# Fitting a minibinder to a tellurite resistance protein

A proline, its ring closed back onto its own backbone, sits within a helix of the target, a tellurite resistance protein from Alphaproteobacteria. A 63-residue minibinder is modelled against this surface. All structures and changes in binding here come from computation, not experiment.

Target sequence: MTIASGLEVTLSPQEALIYTMVLASAVDTSVKDEELRTMSGIVRGLPAFDGFDPDGVPGAVESCMQLISSGEHGVEEAIAVIRNSLPPKLRETAYALALDVIAADGKAEQEELRLLEMLRHRLDIDRLVAAGIERGARARWTRA

Starting binder: MESERVRELVRFFAENRGLSAKERARKLVEEMGFDRKAALLYVILYLFFGGSPSFERALRLVR

Modelled complex:
């Protein structure tokens, strides 16, 4: 059922996950090469991306960047598109991906923490579940 | 995107490994004359693809 008022954006689940990673990247302007390997590895390695053509990534990235830049509420609009497009069973996956992008160097700044809080709320992720996901990300990215 | 521009971008990212995304975006704007939105797009595409042939292909697909 369509209820949009002129801007209907329906993404595939994979495009919604890509939007999530783009949001995390755009907020974290200090992203480094090790964080790059994380995003590459995610698209190639996660079951959610099985069968997904990587040639779909550039268009999704460009589309998300255009939405984020479209006005003072671009980030909120991008999150709404993600929520409306993402199957509920992948909401925790999206949160985990945002954390992996943001926390790859083990540090998160205020803008990144605000984004994570917005995502947790908008994706209806239980606080205990979110804490577990956060702990798992920290464990994965701890240096020796 | 036209081939010469793609080659310039591929070279830029190869020559500036070790800089943050922010530093790369700044150099793309200040030294190569890209607008900020384009610079951020290219930096984010590099975050997805790295310096592989996939990055070169991605650049051709967005412009």
């Amino acid at each position: 059922m369509t209820i949009a008022s002129g801007l209907e954006v329906t993404l595939s689940p994979q495009e919604a996950l890509i939007y999530t990673m783009v949001l995390a990247s755009a907020v974290d302007t200090s992203v480094k090469d090790e964080e790059l390997r994380t995003m590459s590895g995610i698209v190639r390695g996660l079951p959610a991306f099985d069968g997904f053509d990587p040639d779909g990534v550039p268009g999704a990235v460009e589309s998300c960047m255009q939405l984020i830049s479209s006005g003072e509420h671009g980030v909120e609009e991008a999150i709404a598109v993600i929520r409306n497009s993402l199957p509920p069973k992948l909401r925790e996956t999206a949160y985990a991906l945002a954390l992996d992008v943001i926390a790859a160097d083990g540090k998160a700044e205020q803008e990144e923490l605000r984004l994570l809080e917005m995502l947790r709320h908008r994706l209806d992720i239980d606080r205990l579940v979110a804490a577990g996901i956060e702990r798992g990300a920290r464990a994965r990215w701890t240096r020796a | 995107m036209e081939s010469e521009r793609v080659r310039e971008l591929v070279r830029f990212f190869a020559e500036n490994r070790g800089l943050s995304a922010k530093e790369r975006a700044r150099k793309l704007v200040e030294e190569m004359g890209f607008d900020r939105k384009a610079a951020l797009l290219y930096v984010i595409l590099y975050l997805f693809f790295g310096g592989s042939p996939s990055f070169e292909r991605a650049l051709r697909l967005v412009r």

That proline is the target's P58. The binder's helix 4 lies over it and D55, helix 3 reaches across target residues from V31 to S69, and helix 2 meets the target's T29, V31 and D33. Each trial mutates the incumbent, the best design so far.

## Helix 3 and the loop beyond it

Problem 1. Is the K37V+L40K variant predicted to bind more tightly than the starting design?

Solution. Yes, much more tightly, and it becomes the incumbent. In helix 3, V37 keeps the old lysine's contact with the target's S69. K40 settles against the target's M65, which leucine only grazed. Lysine's long hydrocarbon stem may suit that methionine while leaving its charge in water, but neither mutation can be credited alone.

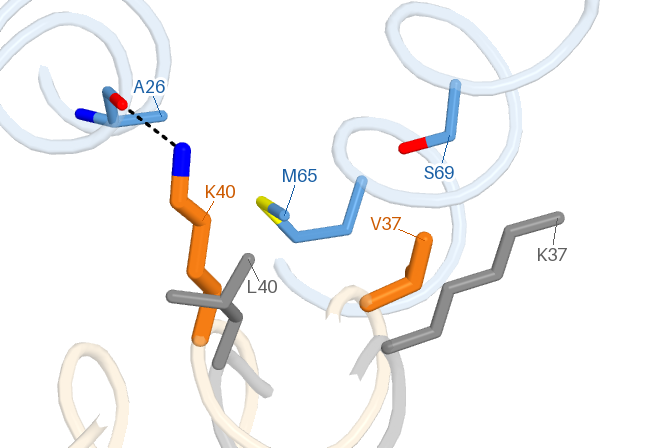
K37V and L40K near the target's A26, M65 and S69, with old side chains gray, new ones orange and target residues blue. Only one of the repeated predictions is pictured each time, with dashes for its possible hydrogen bonds; some don't hold up in repeat predictions, and the text doesn't count them.

Problem 2. Would F48N be expected to raise or lower binding?

Solution. Lower it sharply, most likely. The binder's F48, in helix 3, nestles among the target's M21, M39, V57 and V61 and hydrogen-bonds through its backbone to S40. Asparagine only brushes the target's M39 and S40. A small polar amide presumably leaves this greasy pocket unfilled.

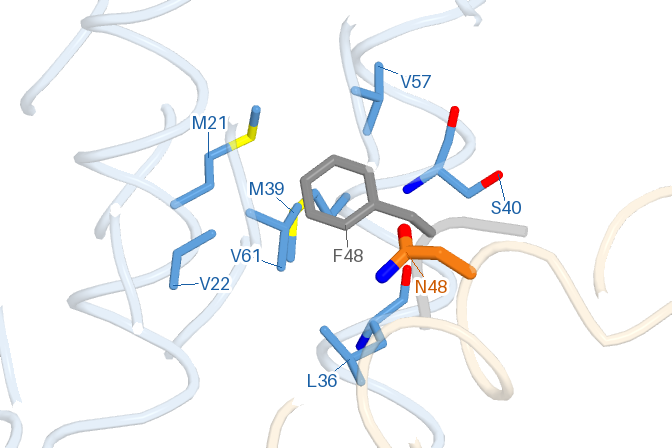
F48N among the target's M21, M39, S40, V57 and V61.

Problem 3. Is F49W+L61I a stronger predicted binder than the incumbent?

Solution. No, far weaker. The binder's loop residue F49 rests on the target's V57 and P58, and its L61, in helix 4, on D55 and P58. The variant cannot be placed reliably, so its contacts are unknown. Either the larger ring or isoleucine's branching could spoil the fit.

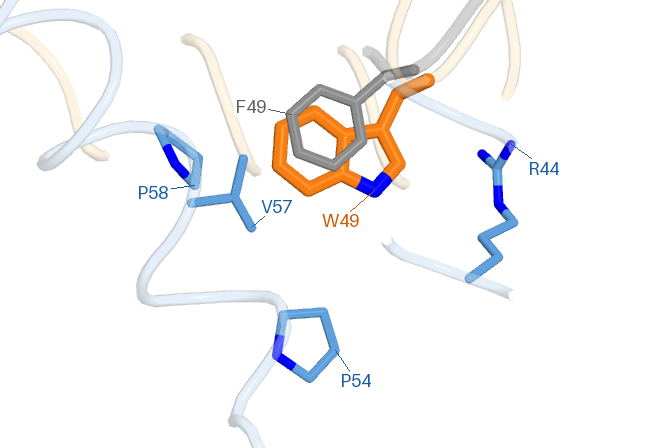
F49W beside the target's R44, P54, V57 and P58.

Problem 4. Weaker or stronger in the model: the binder with F48M?

Solution. Weaker. Methionine keeps the target's M39 and V57 and makes backbone hydrogen bonds to its S40 and R44, but loses its M21 and V61. The binder's I44 and L47 also lose packing. A flexible hydrophobic chain seems to fill the pocket better than asparagine, yet less well than phenylalanine.

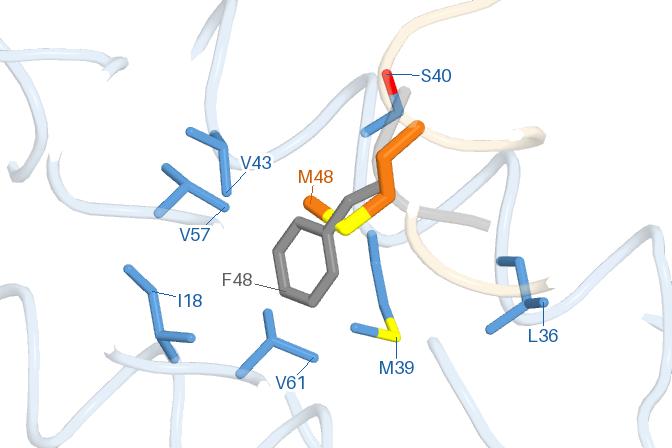
F48M among the target's M39, S40, V43, V57 and V61.

Problem 5. By your best estimate, does F48Y+R63F strengthen, weaken or preserve binding?

Solution. Weakens it greatly, by this estimate. No dependable binding arrangement emerges. Tyrosine could force a hydroxyl into the nonpolar pocket, but the binder's terminal R63, whose backbone hydrogen-bonds to the target's E62, changes too, so the cause is unresolved.

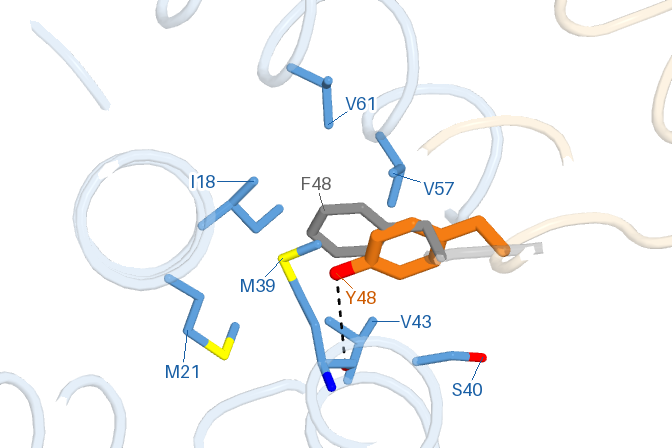
F48Y among the target's I18, M21, M39, V43 and V57.

## The flanks around helices 2 and 4

Problem 6. Is the V62L variant predicted to bind more tightly than the incumbent?

Solution. No, much less tightly. Just past helix 4, leucine touches the target's P58 and E62, as valine does, so local contacts explain little. The whole binder moves, however: its V37 trades the target's S69 for M65, and its I44 leaves the target's V22 and A26.

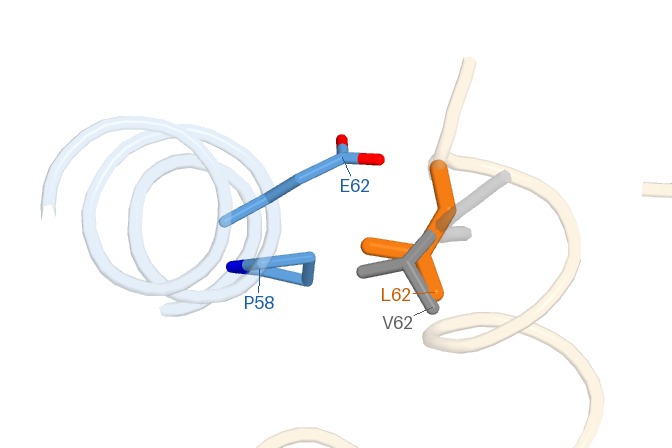
V62L beside the target's P58 and E62.

Problem 7. Would L19Y+S20P be expected to raise or lower binding?

Solution. Lower it, most likely. Both lie in the loop before helix 2. Neither leucine nor tyrosine at 19 holds a target contact. S20 skims the target's S30, V31 and K32, whereas P20 skims D33. Far away, the binder's R57 stops packing against the target's D55. These contacts offer no clear explanation.

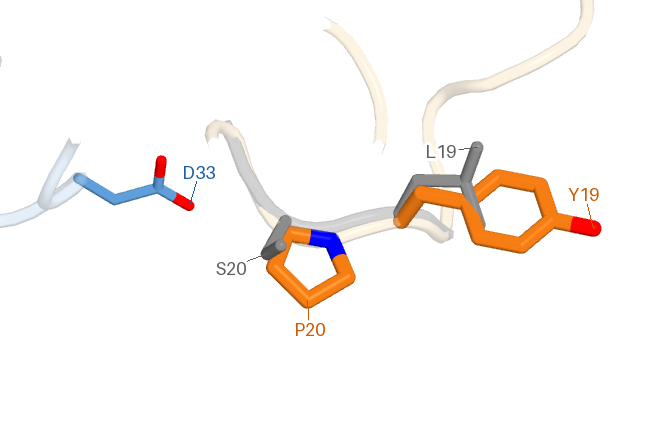
L19Y and S20P near the target's D33, with the old binder overlaid on the new pose.

Problem 8. Is R24V+L61W a stronger predicted binder than the incumbent?

Solution. No, far weaker. Valine in helix 2 cannot reproduce R24's salt bridge with the target's D33. Tryptophan at 61 keeps the target's P58 but exchanges D55 for G59. The binder repositions, and its I44, L45 and F48 all lose hydrophobic contacts. Lost charge, added bulk or both may be responsible.

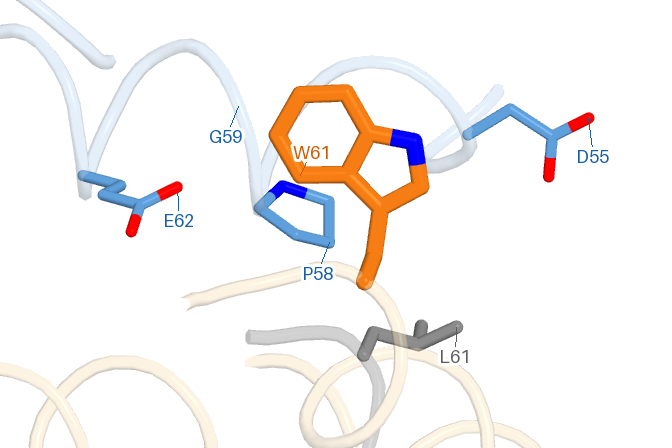
L61W beside the target's D55, P58, G59 and E62.

## Along the target's E62 and M65

Problem 9. Weaker or stronger in the model: the binder with L41F?

Solution. Much weaker. The binder's L41, in helix 3, lies against the target's V61 and E62. Phenylalanine keeps both and adds M65, but the binder is displaced: its L45 loses the target's V61, and its F48 the target's M21. The ring may be too bulky for the helix to sit closely.

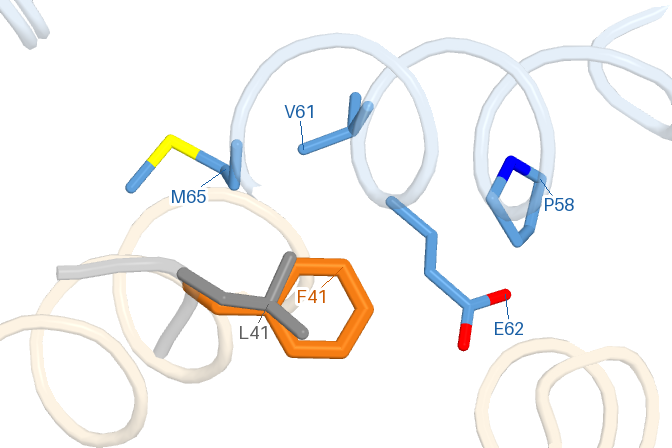
L41F beside the target's P58, V61, E62 and M65.

Problem 10. By your best estimate, does L41I strengthen, weaken or preserve binding?

Solution. Strengthens it, by this estimate, and L41I joins the incumbent. Isoleucine keeps the target's E62 and exchanges V61 for M65. The binder's V37 also gains M65, although its I44 loses the target's A26. Rearranging leucine's atoms apparently lets this position reach the methionine without phenylalanine's bulk.

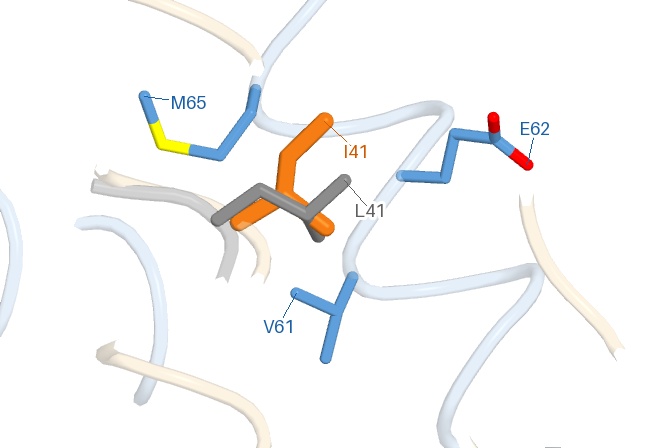
L41I beside the target's V61, E62 and M65.

Problem 11. With I41 in place, is the V62L variant predicted to bind more tightly than the incumbent?

Solution. No, about as tightly, so V62 stays. Leucine again touches the target's P58 and E62, while the binder's A58 loses that proline. The mutation that was so costly alongside L41 now makes little difference, suggesting that its effect depends on how helix 3 is seated.

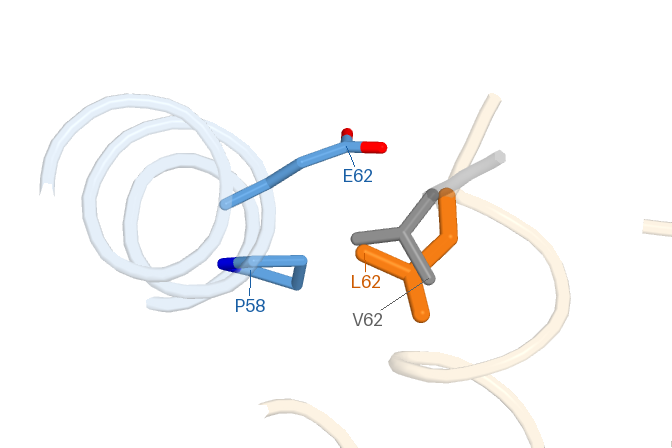
V62L in the I41 binder, beside the target's P58 and E62.

## Across helix 3 and the target's V31 to R44

Problem 12. Would I41A+L47Y be expected to raise or lower binding?

Solution. Lower it, most likely. Alanine gives up isoleucine's packing against the target's E62 and M65. At 47, leucine touches the target's V31 and M39; tyrosine instead meets D33, L36 and R37 and hydrogen-bonds to D33 and, through its backbone, S40. The binder moves and loses its R24 salt bridge. Shrinking position 41 is a plausible cost, though not isolated.

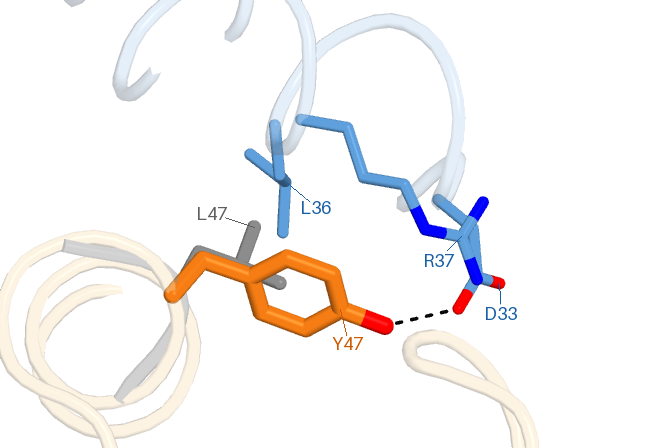
L47Y beside the target's D33, L36 and R37, with the old binder overlaid on the new pose.

Problem 13. Is I41S+F49L a stronger predicted binder than the incumbent?

Solution. No, far weaker. Serine only grazes the target's V61 and M65, and L49 touches its P54 in place of V57 and P58. The binder slides, again losing its R24 salt bridge. Both mutations remove hydrophobic surface, which probably matters, though their shares are unknown.

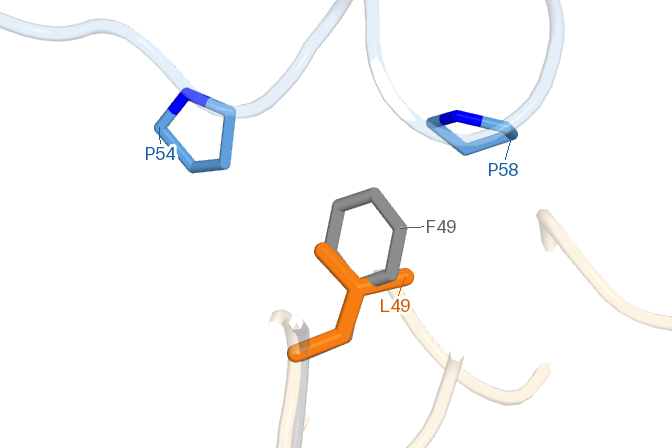
F49L near the target's P54 and P58, with the old binder overlaid on the new pose.

Problem 14. Weaker or stronger in the model: the binder with L47Q+G50P?

Solution. Stronger, and both mutations are kept. Glutamine leaves the target's V31 and M39 to lie along L36 and R37 and hydrogen-bond to S40, a fitting role for a long side chain with a polar tip. P50 brushes the target's R44, where glycine brushed L36, and may stiffen the loop. Their contributions cannot be separated. As the binder resettles, its K40 gains the target's V31 and its A21 backbone switches from V31 to D33. The R24 salt bridge disappears here too, so it seems dispensable.

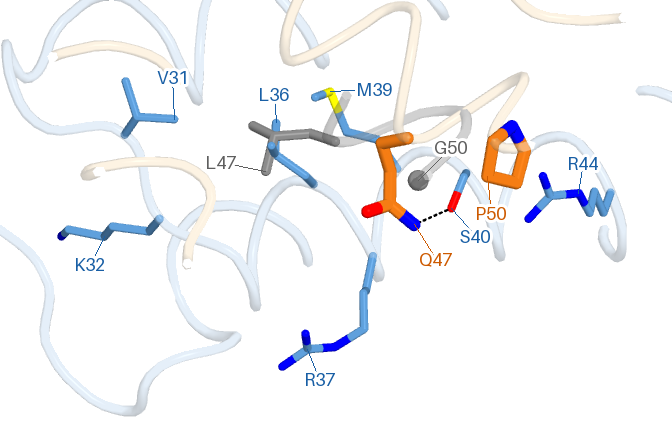
L47Q and G50P near the target's L36, R37, M39, S40 and R44.

Problem 15. By your best estimate, does Q47Y+V62L strengthen, weaken or preserve binding?

Solution. Preserves it, by this estimate, and the incumbent stands. Tyrosine keeps the target's L36 and R37, hydrogen-bonds to D33, and bonds through its backbone to S40 and R44. L62 retains valine's partners. Extra contacts bring no clear gain. Tyrosine appears tolerable, which points suspicion toward I41A in trial 12.

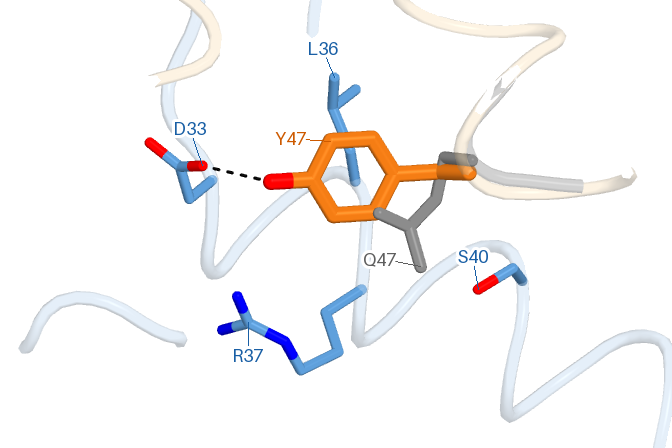
Q47Y beside the target's D33, L36, R37 and S40.

Problem 16. Is the K22R+K40G variant predicted to bind more tightly than the incumbent?

Solution. No, much less tightly. In helix 2, K22 only skims the target's V31, and arginine finds no lasting partner. K40 touches the target's V31 and M65 and hydrogen-bonds to its S25 backbone. Glycine loses all this, merely brushing the target's P58 as the binder adopts another orientation. Removing the side chain and loosening helix 3 is the likelier cause, though untested alone.

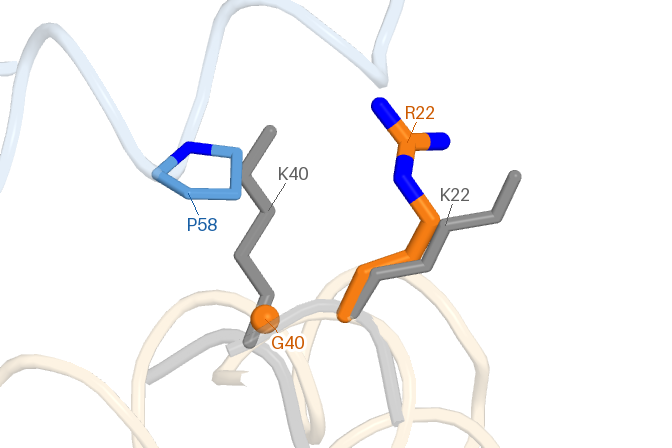
K22R and K40G with the target's P58, the old binder overlaid on the new pose.

## The assembled interface

The best design comes from trial 14 and carries K37V+L40K+L41I+L47Q+G50P. Its interface is confidently modelled, and it is predicted to bind far better than the start.

Final binder: MESERVRELVRFFAENRGLSAKERARKLVEEMGFDRVAAKIYVILYQFFPGSPSFERALRLVR

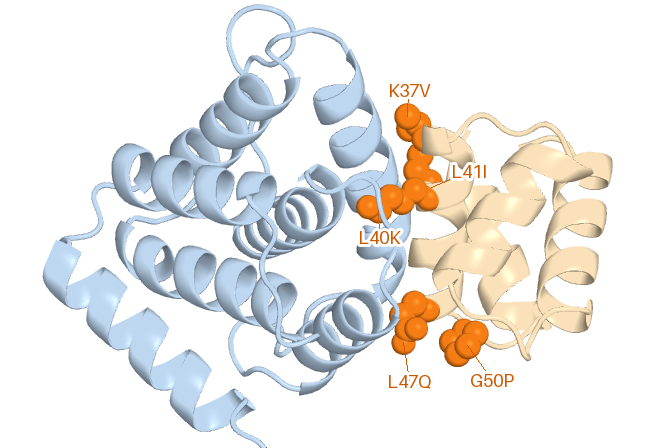
The final complex, with the target pale blue, the binder pale orange and side chains that differ from the start as orange spheres.

The predictions favor an interface carried by helix 3. Binder position 48 wants phenylalanine against the target's M39, V43 and V57. Around the target's M65, they favor a compact, branched I41, together with V37 and a K40 long enough to reach the target's S25 backbone. Position 47 suits a long side chain able to hydrogen-bond near the target's L36, R37 and S40, with glutamine and P50 favored as a pair.

The binder's I44 and L45 keep nonpolar contact with the target's V61, while its L45, F49, L61 and V62 surround the target's P58. Its R57 adds a salt bridge to the target's D55.

The predictions argue against asparagine or methionine at 48 and phenylalanine at 41, and leucine at 62 offers nothing. Less certainly, because they come only in pairs, they discourage very small residues at 40 or 41, tyrosine at 48, and replacing F49 or L61.